A tyrosine on one strand of the target, an EVE domain-containing protein from Acidobacteriota, gave this site much of its character. It lay where a nonpolar patch met polar and charged side chains, and the starting nanobody both packed against it and hydrogen-bonded to it.

Target sequence: MPNYWFFLTDPEDYHLDELFAKKTEVWDGVLGSVAQKYLGAIRKGDKIIGYHTAPDKCVYAVLEATSEPYQNPELEQKNLVIKLRGVARFKRVVPLAELKANPLLKQMKLFKMFRPIAVSPLTSAEYQEIYRLGGLNSE

Starting nanobody (VHH): EVQLVESGGGLVQPGRSLTLSCAASGSTFKDKPMGWYRQAPGKQRELVAAINDFEINYADSVKGRFTISRDNAKNSIYLQMNSLRPEDTALYYCARPGVGKHDRVYWGQGTQVTVSS

All structures and binding changes described here were predicted by computation, and none was observed in an experiment. Residues are numbered sequentially along each chain, not by an antibody scheme.

The first mutant carried F54->Y in the binder's CDR2, and in predicted binding it was inferior to the parent sequence. F54 had rested against target L8, Y51, L96, L110, F111 and P116. The tyrosine version could not be placed reliably, but a likely cost was bringing a hydroxyl into mostly nonpolar surroundings.

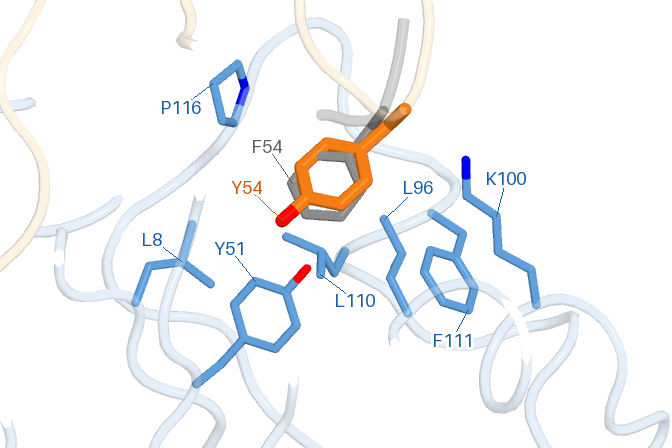
Binder edit F54->Y, with the old side chain in gray, the new one in orange, and target residues including L8, Y51, L96 and F111 in blue. Each close-up shows one of several predicted models, with close polar atoms joined by dashes; the description keeps to bonds found in a majority of the models.

Taken alone, the F54->H mutant was expected to bind less tightly than the parent sequence. Its position on the target was uncertain. Histidine keeps a flat ring but is smaller and more polar, so it probably made a poorer partner for the target's leucines and aromatic rings. F54 stayed.

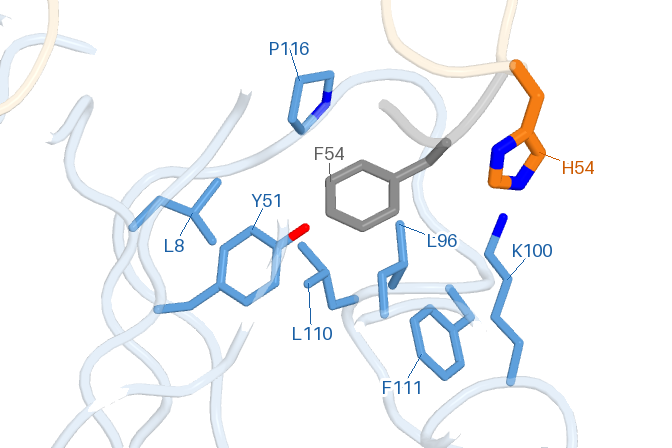
F54->H laid onto the parent's pose, among target L8, Y51, L96, L110 and F111.

For N52->T, also in CDR2, the prediction was that binding went up. Both side chains lay against target P116, so the contacts did not explain the gain, although threonine's methyl group may suit a proline ring better than an amide does. This mutant became the parent sequence.

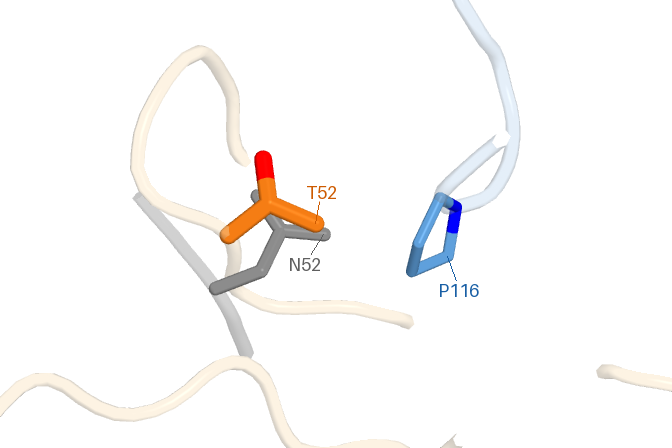
N52->T beside target P116.

With R96->G in CDR3, modelled binding was compromised. In the parent sequence, the arginine formed salt bridges with D10 and D13 on an acidic target loop. No dependable pose emerged for the mutant, but glycine cannot supply that charge and may also have loosened CDR3. The edit was dropped.

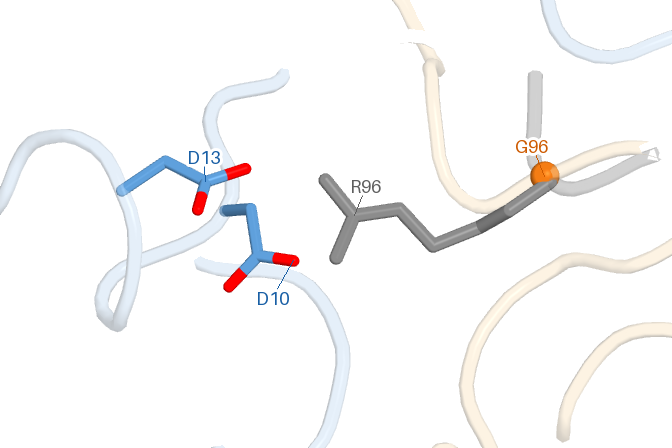
R96->G laid onto the parent's pose, with target D10 and D13.

The K32->Y mutant, in CDR1, was computed to bind less tightly than the parent sequence. K32 had paired with D10 and E12 on the same target loop. The new contacts were unresolved, though a neutral ring would presumably be a poor substitute for a positive charge between carboxylates. K32 was retained.

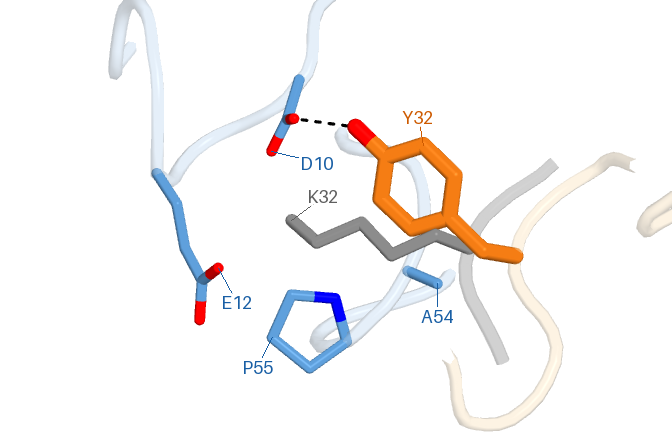
K32->Y near target D10, E12, A54 and P55.

In terms of predicted binding, F54->I made the binder far inferior to the parent sequence. There, F54 touched target L8, Y51, L96, L110 and F111, and its backbone hydrogen-bonded to target K100. The mutant had no trustworthy pose and was set aside. Since isoleucine is also nonpolar, the result suggested that shape mattered: a short, branched side chain may not reach what the ring covered.

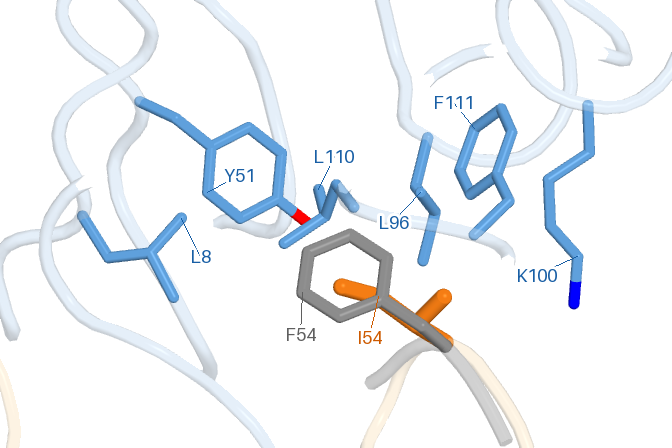
F54->I among target L8, Y51, L96, K100, L110 and F111.

On its own, D31->S in CDR1 was expected to loosen binding relative to the parent sequence. D31 only grazed target A54 and K57, and the serine mutant could not be positioned with confidence, so the contacts explained little. Lost attraction to K57 was one possibility, as the two had formed a salt bridge in the starting design. D31 stayed.

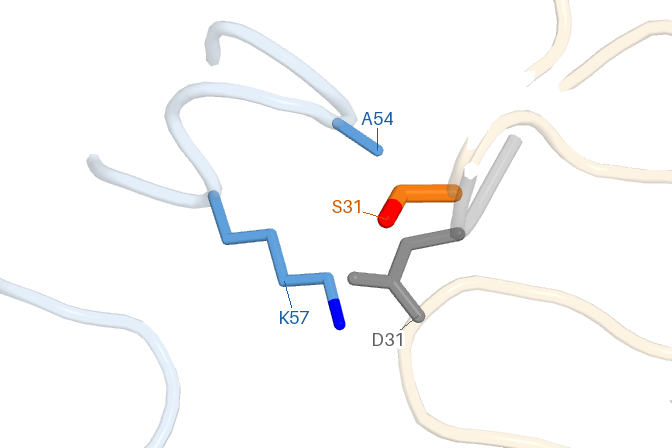
D31->S laid onto the parent's pose, with target A54 and K57.

The call on F54->M was that predicted binding went down. Whether methionine kept any of the ring's contacts around target Y51, L96 and F111 was unclear. It is nonpolar and adaptable, but it lacks the broad, rigid face that this patch seemed to prefer. The parent sequence was unchanged.

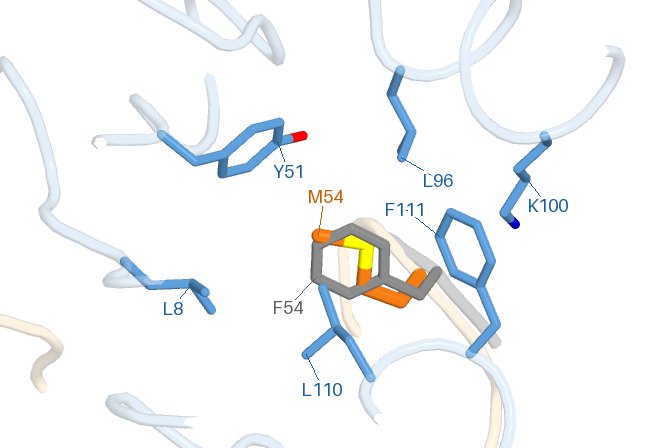
F54->M with target L8, Y51, L96, L110 and F111.

When K101->R was made in CDR3, computed binding suffered. K101 had lain along target Y14, E25 and W27, hydrogen-bonded to the backbone of V26 and formed a salt bridge with D28, while its own backbone paired with that of target G29. The mutant gave no reliable pose and was not kept. Because arginine preserves the charge, its larger, flat tip was the likely misfit.

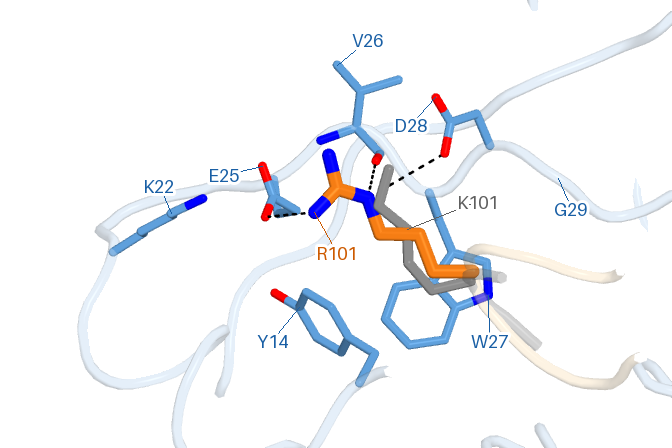
K101->R beside target Y14, E25, V26, W27 and D28.

The K101->W mutant was predicted to bind far less tightly than the parent sequence. Its geometry was uncertain, but tryptophan could not have kept the salt bridge to target D28, and its bulk probably crowded target Y14 and W27. Giving up both the charge and the slim shape would account for a larger penalty than arginine's. K101 remained.

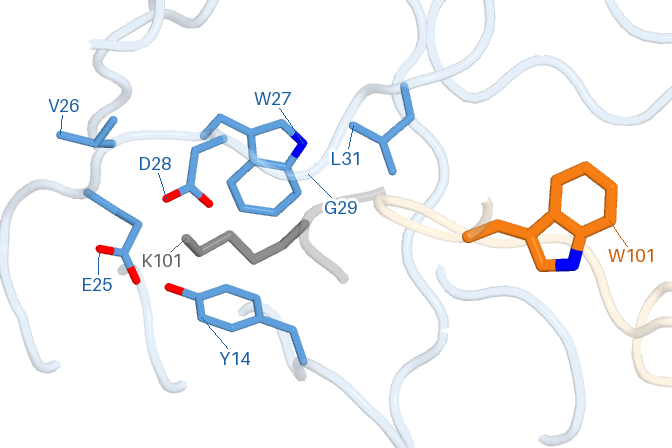
K101->W laid onto the parent's pose, with target Y14, W27, D28 and L31.

For expected binding, K32->Q left the binder far inferior to the parent sequence. Glutamine is neutral and could not replace the salt bridges to target D10 and E12, so both edits at this position pointed to a need for positive charge. With neither mutant placed reliably, it was unclear why glutamine cost more than tyrosine had. The edit was discarded.

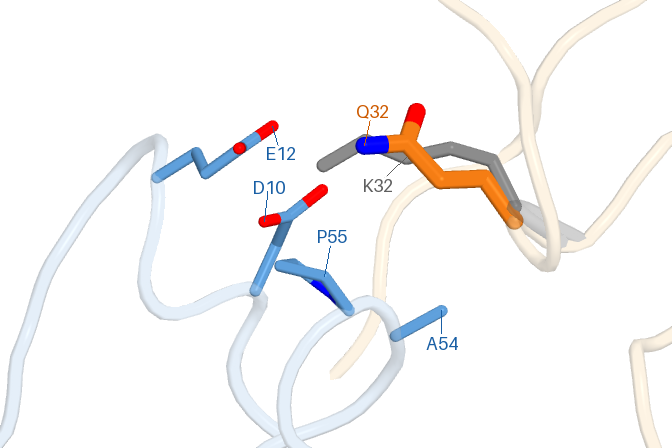
K32->Q laid onto the parent's pose, near target D10, E12, A54 and P55.

By itself, H102->Y in CDR3 gave a mutant modelled to bind about as tightly as the parent sequence. Tyrosine leaned on target D13 and Y14 just as histidine had, which suggested room for either ring. The parent sequence kept H102.

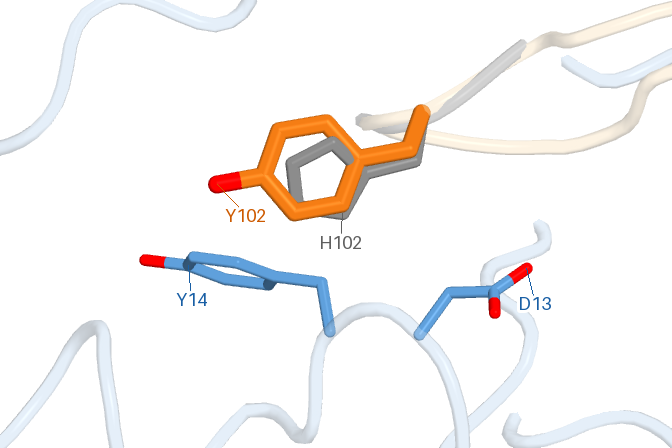
H102->Y against target D13 and Y14.

For V99->K in CDR3, the forecast was that binding fell. Valine had made a nonpolar contact with target L8, and the lysine mutant could not be located with confidence. Despite the acidic loop nearby, a long, charged side chain was probably costly to bury against a leucine. V99 stayed.

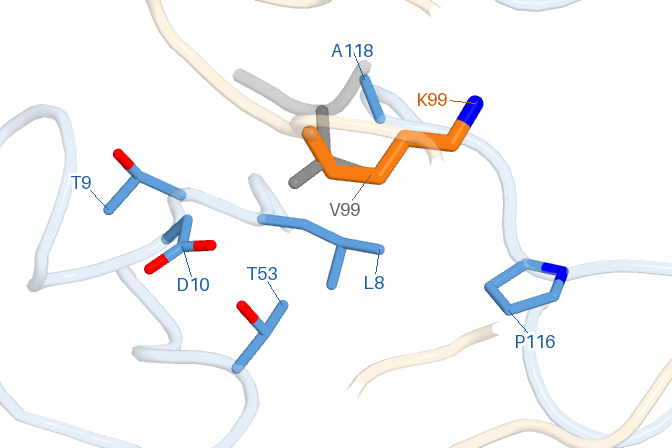
V99->K among target L8, T9, D10, P116 and A118.

With D53->E in CDR2, predicted binding improved. Aspartate had hydrogen-bonded to target Y51 and the backbone of A54 while touching T53 and K57. Glutamate kept all of these and added packing against target Y51, A54 and L96, and binder D31 regained its salt bridge with target K57. The extra methylene apparently filled space without spoiling the hydrogen bonds. This mutant, which also carried T52, became the parent sequence.

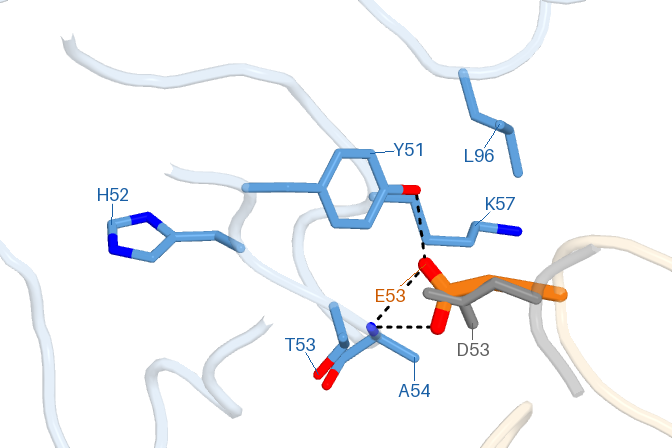
D53->E with target Y51, T53, A54, K57 and L96.

The P97->W mutant, in CDR3, was computed to bind far more tightly than the parent sequence. Proline had made no lasting contact with the target, whereas tryptophan lay against target R115, and an indole ring is a good partner for arginine's flat, positive group. Elsewhere, binder A50 met target F114, binder V99 reached target P116, and binder E55 formed a salt bridge with target K100, while binder H102 lost touch with target Y14. The gain may therefore have reflected a resettling of the interface as well as the new ring. The edit was kept.

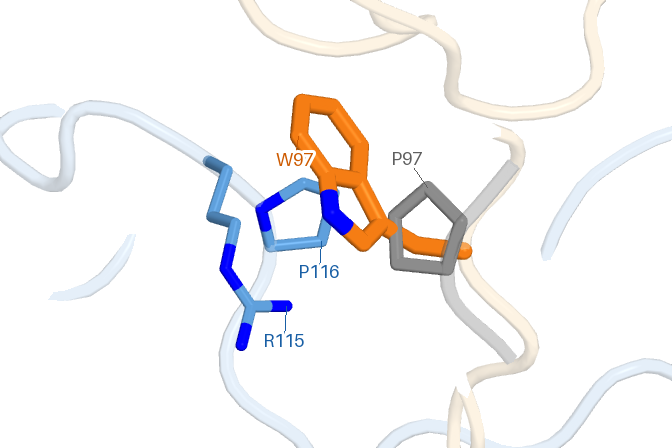
P97->W beside target R115 and P116.

The best design overall combined N52->T, D53->E and P97->W. It was predicted to bind far better than the starting nanobody, and its interface was modelled with confidence.

Final sequence: EVQLVESGGGLVQPGRSLTLSCAASGSTFKDKPMGWYRQAPGKQRELVAAITEFEINYADSVKGRFTISRDNAKNSIYLQMNSLRPEDTALYYCARWGVGKHDRVYWGQGTQVTVSS

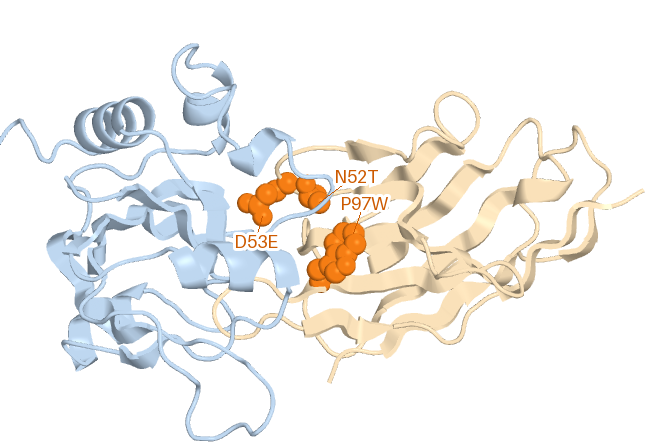
The whole final complex, with the target in pale blue, the binder in pale orange, and the side chains from N52->T, D53->E and P97->W as orange spheres.

Taken together, the predictions favored a binder that matched both the nonpolar and the acidic parts of this site. The patch around target L8, Y51, L96, L110 and F111 was best served by phenylalanine at binder position 54, next to a glutamate at 53 that both hydrogen-bonded and packed. Along the target loop bearing R115 and P116, they favored tryptophan at binder position 97, threonine at 52 and a small nonpolar residue, valine, at 99. The acidic loop from target D10 to D13 called for positive charges at binder positions 32 and 96, and the site beside target W27 and D28 for lysine at 101. Aspartate was preferred to serine at binder position 31, near target K57, while 102 accepted histidine or tyrosine.

The predictions argued against polar rings or non-aromatic side chains at binder position 54, neutral residues at 32 or 96, lysine at 99, and side chains bulkier than lysine at 101, even with the charge preserved.